Mutating a minibinder against SarZ

The target was the HTH-type transcriptional regulator SarZ.

Target sequence: MSTAKKVINELLVEVFNHILSIEGSKLKERGVKISMNEMHVLEAIQKTDYPAMSNIARRLRVTVGTLTTSVNRLVEKGYATRKREEEDKRKVIISLTNKAREALKIHEEFHEEMLDALFEDMNLAEDEVLLQSLENLSEYFKNKY

Starting binder, 79 residues: EDEFVISEETIESARRMKQEIVDFILEQAQDFIGDDGKISPKDLRRIKILIIIFFLFFPEFRYAFLMLLKFEEFKKKKQ

Computed backbone of the complex, before any changes:
Amino acid sequence: MSTAKKVINELLVEVFNHILSIEGSKLKERGVKISMNEMHVLEAIQKTDYPAMSNIARRLRVTVGTLTTSVNRLVEKGYATRKREEEDKRKVIISLTNKAREALKIHEEFHEEMLDALFEDMNLAEDEVLLQSLENLSEYFKNKY
Amino acid sequence: EDEFVISEETIESARRMKQEIVDFILEQAQDFIGDDGKISPKDLRRIKILIIIFFLFFPEFRYAFLMLLKFEEFKKKKQ
């Protein structure tokens, strides 16, 4: 394994953990008592047009079984509700409560703050290498989804 | 004792997604890392920015990666 590949692996772990820690602290400060894992599930439910368990799991790239644990906790905590569809009782639809929507607003505010800080602390217009890399990122992953 | 409930299929999918991210970043880094394979502070900053952008705009990577990190930590503790 190349030295560069090893460094990228370590940076990926370090950066993701750091961001998750900062957001987790902000949520705790604002009285939101869910894990970052649970927050990401709420986000997936919000962004899924037809939020059946199978569709939410597909968006998150996990099995329905894996998702069920997080959804159970969110229902117990008052962030989500379940409803079986009348036409197909095997389809379970997940709805967000007002408590969940308020928590998601904090999450969205943090992401906007982080994006703003990134652009304020950087001279992106002068780093043509970085700008090209960001454009490549957009093209590559846009086409995969 | 709490058993880890994440399926093996989910963990393998998360590993593939992590590898895809690493390979993409490595490909971009070839445009700004010299032939000696060393990474300058400027290139480290660029790589960090790319990672932050992945975090902000691709939530499926965040969830899968978090699951993978927890699984690897659990496996290490079990020895």
């Amino acid at each position: 394994m190349s030295t560069a590949k090893k460094v990228i692996n370590e940076l990926l772990v370090e950066v993701f953990n750091h961001i998750l820690s900062i957001e987790g602290s902000k949520l705790k400060e604002r009285g939101v008592k869910i894990s970052m894992n649970e927050m990401h599930v709420l986000e997936a439910i919000q962004k899924t047009d037809y939020p059946a368990m199978s569709n939410i799991a597909r968006r998150l790239r996990v099995t329905v079984g894996t998702l069920t644990t997080s959804v159970n906790r969110l229902v117990e905590k008052g962030y989500a509700t379940r409803k079986r569809e009348e036409e197909d009782k095997r389809k379970v639809i997940i709805s967000l409560t007002n408590k969940a929507r308020e928590a998601l607003k904090i999450h969205e505010e943090f992401h906007e703050e982080m994006l703003d800080a990134l652009f304020e602390d950087m001279n992106l217009a002068e780093d043509e290498v970085l700008l090209q890399s960001l454009e490549n990122l957009s093209e590559y992953f846009k086409n995969k989804y | 004792e709490d058993e880890f409930v994440i399926s093996e299929e989910t963990i393998e999918s998360a590993r593939r997604m992590k590898q895809e991210i690493v390979d993409f970043i490595l490909e971009q880094a070839q445009d700004f890392i010299g032939d000696d394979g060393k990474i300058s502070p400027k290139d480290l900053r660029r790589i960090k920015i790319l990672i932050i952008i992945f975090f902000l705009f691709f939530p499926e990577f965040r969830y899968a990666f978090l699951m993978l990190l927890k699984f690897e930590e659990f496996k290490k503790k079990k020895q």

All structures and binding outcomes here are computed predictions, and none was tested by experiment.

1. Relative to the current lead, then the starting design, K18->M + I47->F + F58->H was predicted to bind worse. On the binder's second helix, I47 had rested against the target's I8 and L11, but phenylalanine kept only I8. In the following loop, F58 had touched the target's L137 and F141, while the more polar histidine found no stable partner. Position 18 stayed marginal. Lost hydrophobic contact was the likely cost.

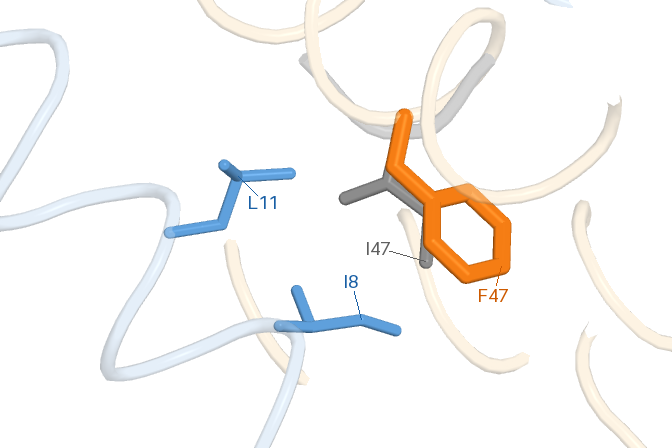
I47->F is shown by the target's I8 and L11, with the old side chain gray, the new one orange and target residues blue. Throughout, dashed lines are the polar contacts of just the one model drawn; the text counts only contacts that most of the models share.

2. Per the model, V22->Y + K48->F + F58->V probably lowered affinity. On the first helix, Y22 kept valine's contacts and added a hydrogen bond to the target's K5 backbone, while F48 gained the target's M122. But the small V58 no longer reached the target's L137, and the binder's D23 lost its salt bridge to K5. The gains apparently did not cover the losses.

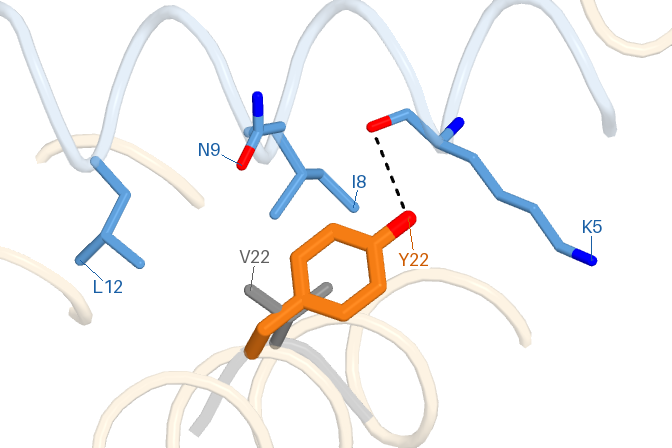
V22->Y is shown with the target's K5, I8, N9 and L12.

3. In silico, R45->I + F65->R lowered affinity. Isoleucine at 45 touched the target's M122, just as arginine had. On the binder's third helix, F65 had lain against the target's L12, V13 and F16, and arginine let go of L12. A charge on that greasy patch seemed the likelier problem, although the mutations were not separated.

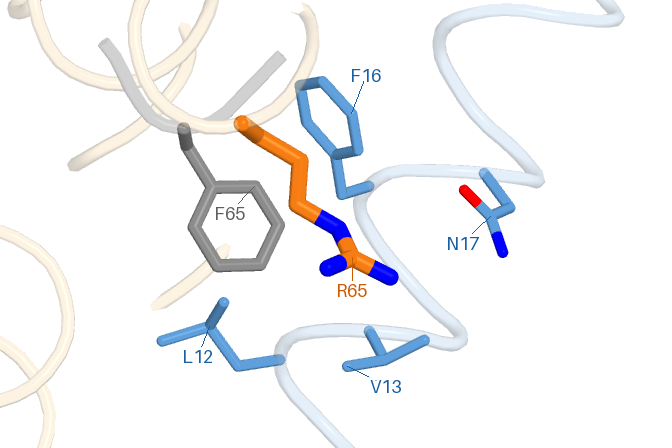
F65->R is shown with the target's L12, V13, F16 and N17.

4. For the E9->K + K70->H mutant, predicted affinity stayed about level with the current lead. The binder's E9 and K70 had only grazed the target's T63 and N37, respectively, and neither replacement held a contact. Even a charge reversal seemed to matter little out on the rim.

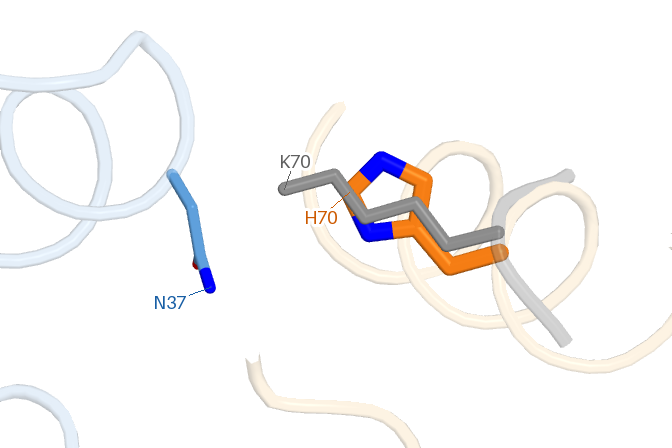
K70->H is shown with the target's N37.

5. Relative to the current lead, I21->Y + Q28->R left the modelled association essentially unaltered. Tyrosine at 21 loosened the contact with the target's L12. Arginine at 28 still touched the target's N136, but gave up glutamine's hydrogen bond to it and the contact with S133. These first-helix interactions looked dispensable, and the mutant was set aside.

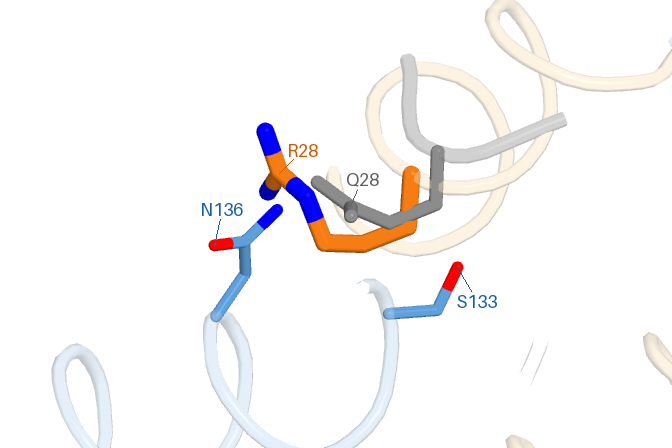
Q28->R is shown with the target's S133 and N136.

6. The F55->L + F58->Y mutant was set against the current lead, and its predicted binding was superior. Leucine at 55 kept the target's F16 and I19 but released L20 and M114, and tyrosine at 58 kept F141 but not L137. Nearby, the binder's F61 and L66 picked up the target's L12 and F16, respectively. Perhaps the smaller leucine let the third helix settle, though the contacts gave no clear explanation. Both mutations were carried forward.

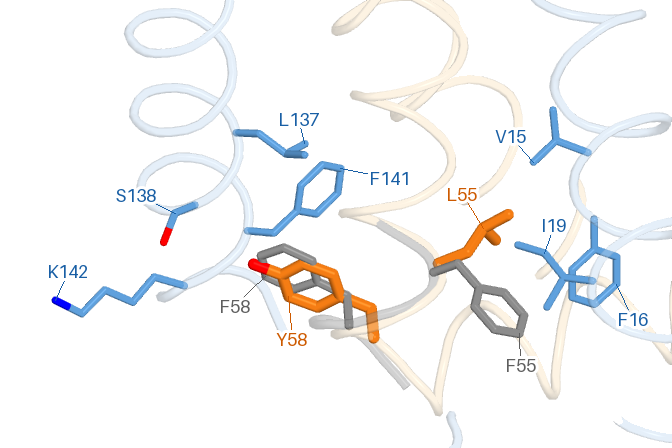
F55->L + F58->Y is shown with target residues including F16, I19, L137 and F141.

7. Relative to the current lead, I49->N + F57->L was predicted to bind far worse. The binder's I49 had nestled against the target's L124 and L130, whereas asparagine touched only M122. Leucine at 57 merely brushed the target's L115, where phenylalanine had sat firmly. An amide is costly to bury among leucines, which offer no side-chain hydrogen bonds, so I49->N was the stronger suspect.

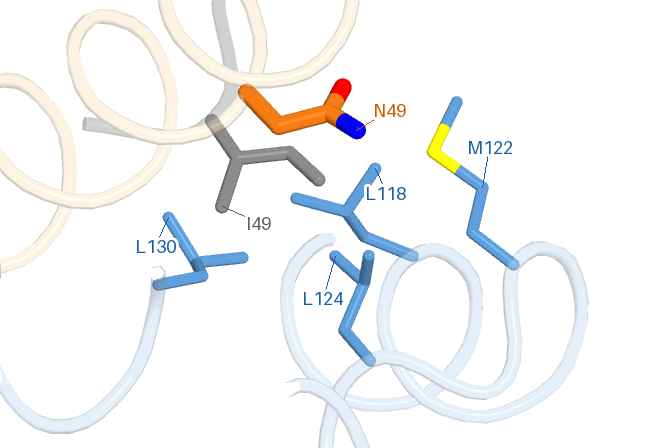
I49->N is shown with the target's L118, M122, L124 and L130.

8. Per the model, L44->Q + F54->M + F65->Y probably lowered affinity sharply. Glutamine at 44 actually made fuller contact with the target's V7 and L11, and methionine at 54 still reached the target's L137 and F141. Tyrosine at 65, like arginine earlier, lost the target's L12. Polar groups on hydrophobic surfaces, or the missing ring at 54, may have hurt, but the contacts hardly explained so large a drop.

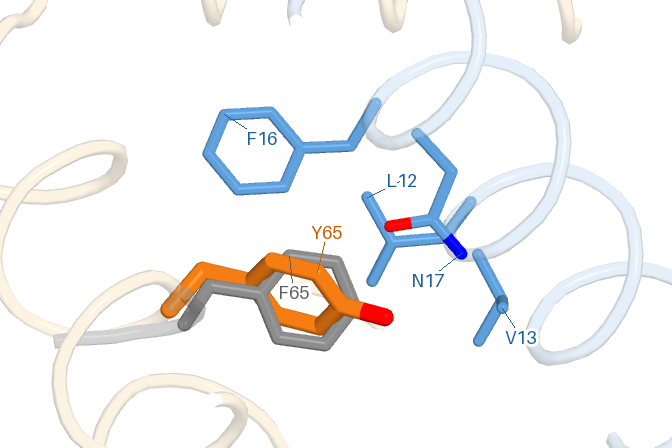
F65->Y is shown with the target's L12, V13, F16 and N17.

9. In silico, V5->D + F65->M + M67->Y raised affinity. Methionine at 65, flexible and nonpolar, kept the target's L12, V13 and F16. Position 67 had only skimmed the surface, but tyrosine leaned on the target's V62 and hydrogen-bonded to the L60 backbone. In the binder's opening loop, previously idle position 5 made a backbone hydrogen bond to the target's T66. The binder's E60 also gained a salt bridge to the target's R59. Adding polar anchors while preserving the hydrophobic patch plausibly helped, and all three mutations entered the current lead.

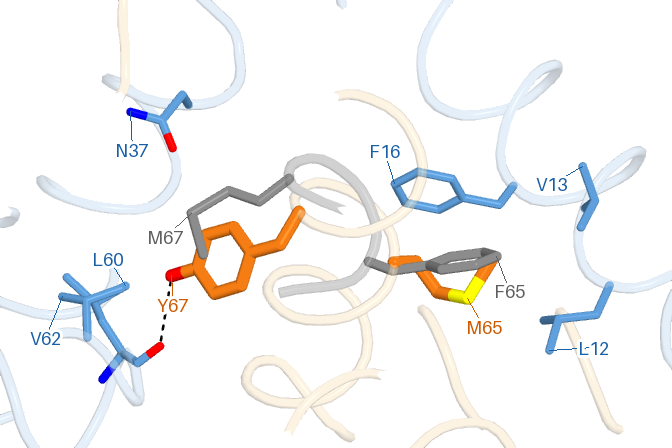
F65->M + M67->Y is shown with the target's L12, V13, F16, N37, L60 and V62.

10. For the L44->R + L66->F mutant, predicted affinity stayed about level. Arginine at 44 turned a glancing contact into packing against the target's L11 and a salt bridge with E14. Phenylalanine at 66 kept the target's L20, N37 and H40 and added M36. The extra contacts brought no evident benefit, so the current lead stood.

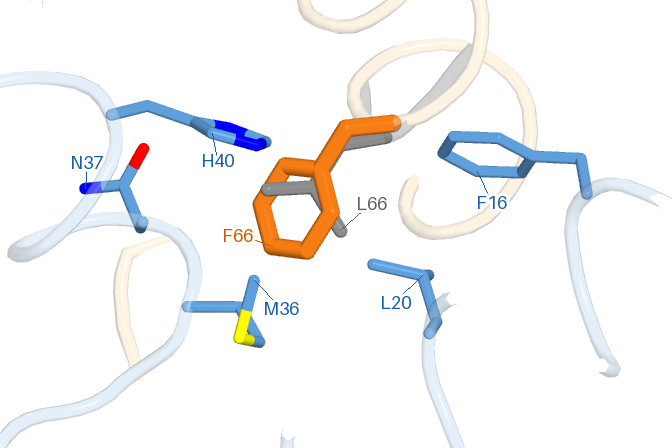
L66->F is shown with the target's F16, L20, M36, N37 and H40.

11. Relative to the current lead, I49->A + R62->H + Y63->R weakened the modelled association. Alanine at 49 still met the same target leucines, though with less surface to offer. The binder's R62 had formed a salt bridge with the target's E43, and its Y63 a hydrogen bond to that same glutamate. Both links vanished. Histidine instead bonded to the target's H40, and the new arginine to its R59 backbone, apparently poor substitutes.

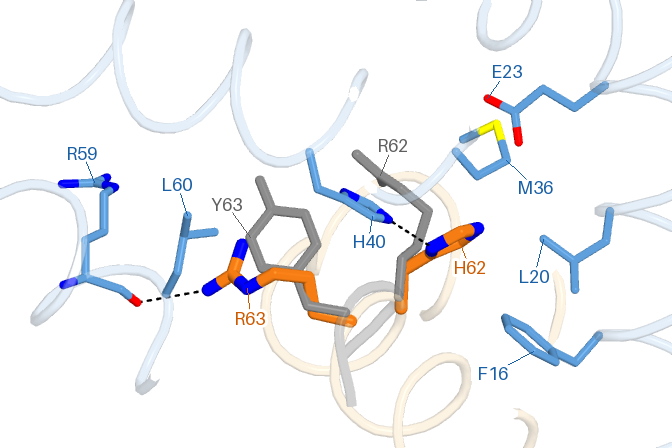
R62->H + Y63->R is shown with target residues including F16, H40, R59 and L60.

12. The I51->V + R62->N mutant was set against the current lead, and its predicted binding was far inferior. Valine at 51, one carbon shorter, kept the target's L12 and V15 but lost L11. Asparagine at 62 touched only the target's H40, giving up F16, H111 and the E43 salt bridge. Both mutants lacking R62 had now fallen, suggesting that its length and charge mattered, although it was never changed alone.

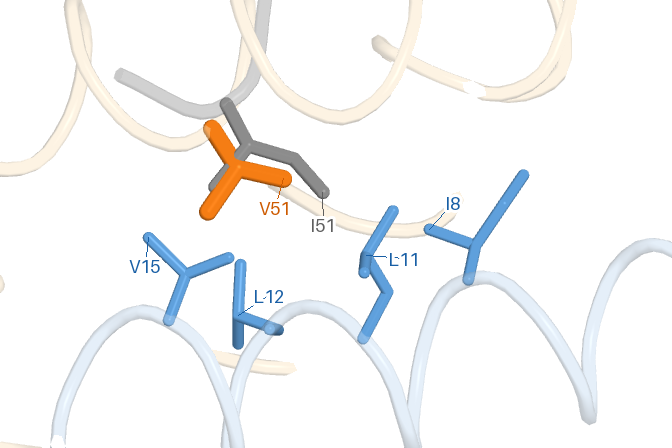
I51->V is shown with the target's I8, L11, L12 and V15.

13. Relative to the current lead, I6->L + T10->Q + I21->V was predicted to bind about the same. The binder's T10 had hydrogen-bonded to the target's R61 backbone. Glutamine lost that bond and lay against the target's V62, as did the new leucine at 6. Position 21 went from slight contact to none. This edge of the interface appeared forgiving.

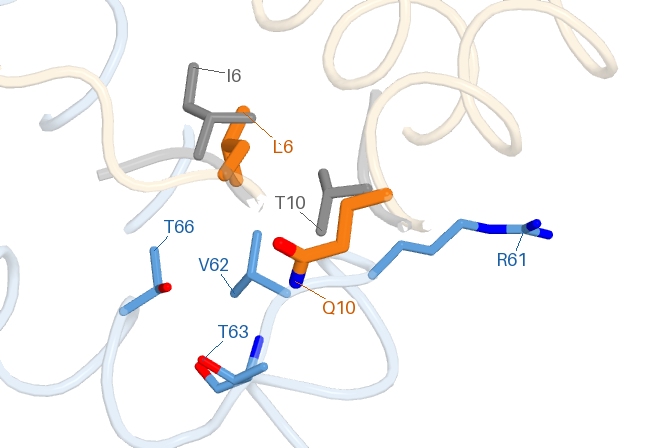
I6->L + T10->Q is shown with the target's R61, V62, T63 and T66.

14. Per the model, T10->Q + L66->F probably lowered affinity. Here glutamine swapped the hydrogen bond to the target's R61 for one to T66. Phenylalanine lost the target's H40, and the binder's neighboring Y67 lost its bond to the target's L60 backbone. Each mutation had been tolerated in other company, so the larger ring may have unsettled the third helix in this combination.

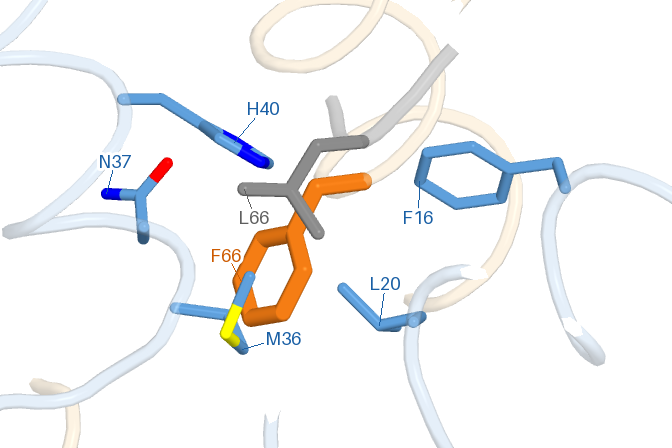
L66->F is shown with the target's F16, L20, M36, N37 and H40.

15. In silico, T10->V + F57->A + F61->N left affinity about unchanged. Valine could not make threonine's hydrogen bond, alanine abandoned the target's L115 and F141, and asparagine left its L12. The binder's I21 and L55 moved onto L12, perhaps compensating. Since F57 could be cut back this far, the earlier drop with I49->N + F57->L pointed more strongly to position 49.

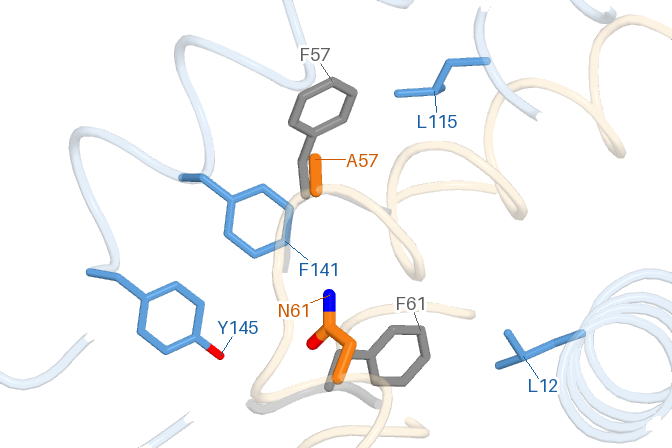
F57->A + F61->N is shown with the target's L12, L115, F141 and Y145.

16. For the Q28->E + L66->F mutant, predicted affinity fell relative to the current lead. Glutamate at 28 kept glutamine's contacts and added a hydrogen bond to the target's S133. Phenylalanine at 66, however, held only the target's N37, losing L20 and H40. The ring seemed an unreliable fit: it kept all of leucine's partners in the mutant that stayed level, and shed some in both that fell.

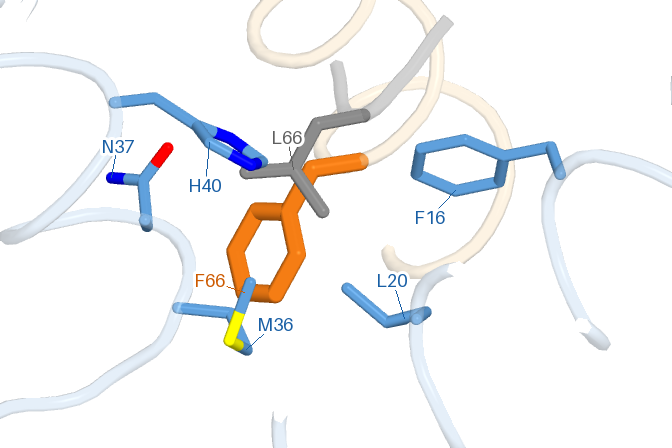
L66->F is shown beside the target's F16, L20, M36, N37 and H40.

The best design was mutant 9, which carried V5->D + F55->L + F58->Y + F65->M + M67->Y. It was predicted to bind far better than the starting design, with a confidently modelled interface.

Final binder: EDEFDISEETIESARRMKQEIVDFILEQAQDFIGDDGKISPKDLRRIKILIIIFLLFYPEFRYAMLYLLKFEEFKKKKQ

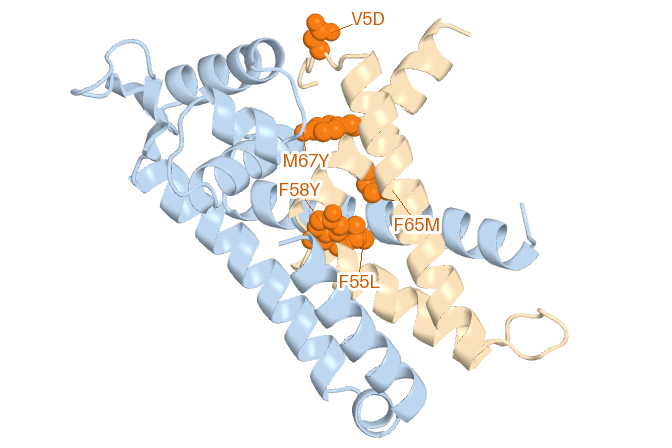
The whole final complex is shown with the target pale blue, the binder pale orange and the side chains that differ from the start as orange spheres.

So what did SarZ want from a binder? The predictions favored a hydrophobic second helix, with I47 and I51 against the target's I8, L11 and L12, I49 among its L118, L124 and L130, and F54 on its L137 and F141. They favored the pairing of leucine at 55, by the target's F16, with tyrosine at 58, by its F141. On the third helix, they favored a long, positive R62 and a hydrogen-bonding Y63 facing the target's E43, nonpolar methionine at 65, leucine at 66, and tyrosine at 67 reaching the target's L60 backbone. Aspartate at 5 accompanied a gain, though its bond came from the backbone.

Binder positions 9, 10, 21, 57, 61 and 70 looked more permissive. The predictions argued against polar side chains at 49 or 65, shortening I51 or R62, histidine or valine at 58, and phenylalanine at 66. Because every mutant combined several mutations, each of these preferences remained an inference.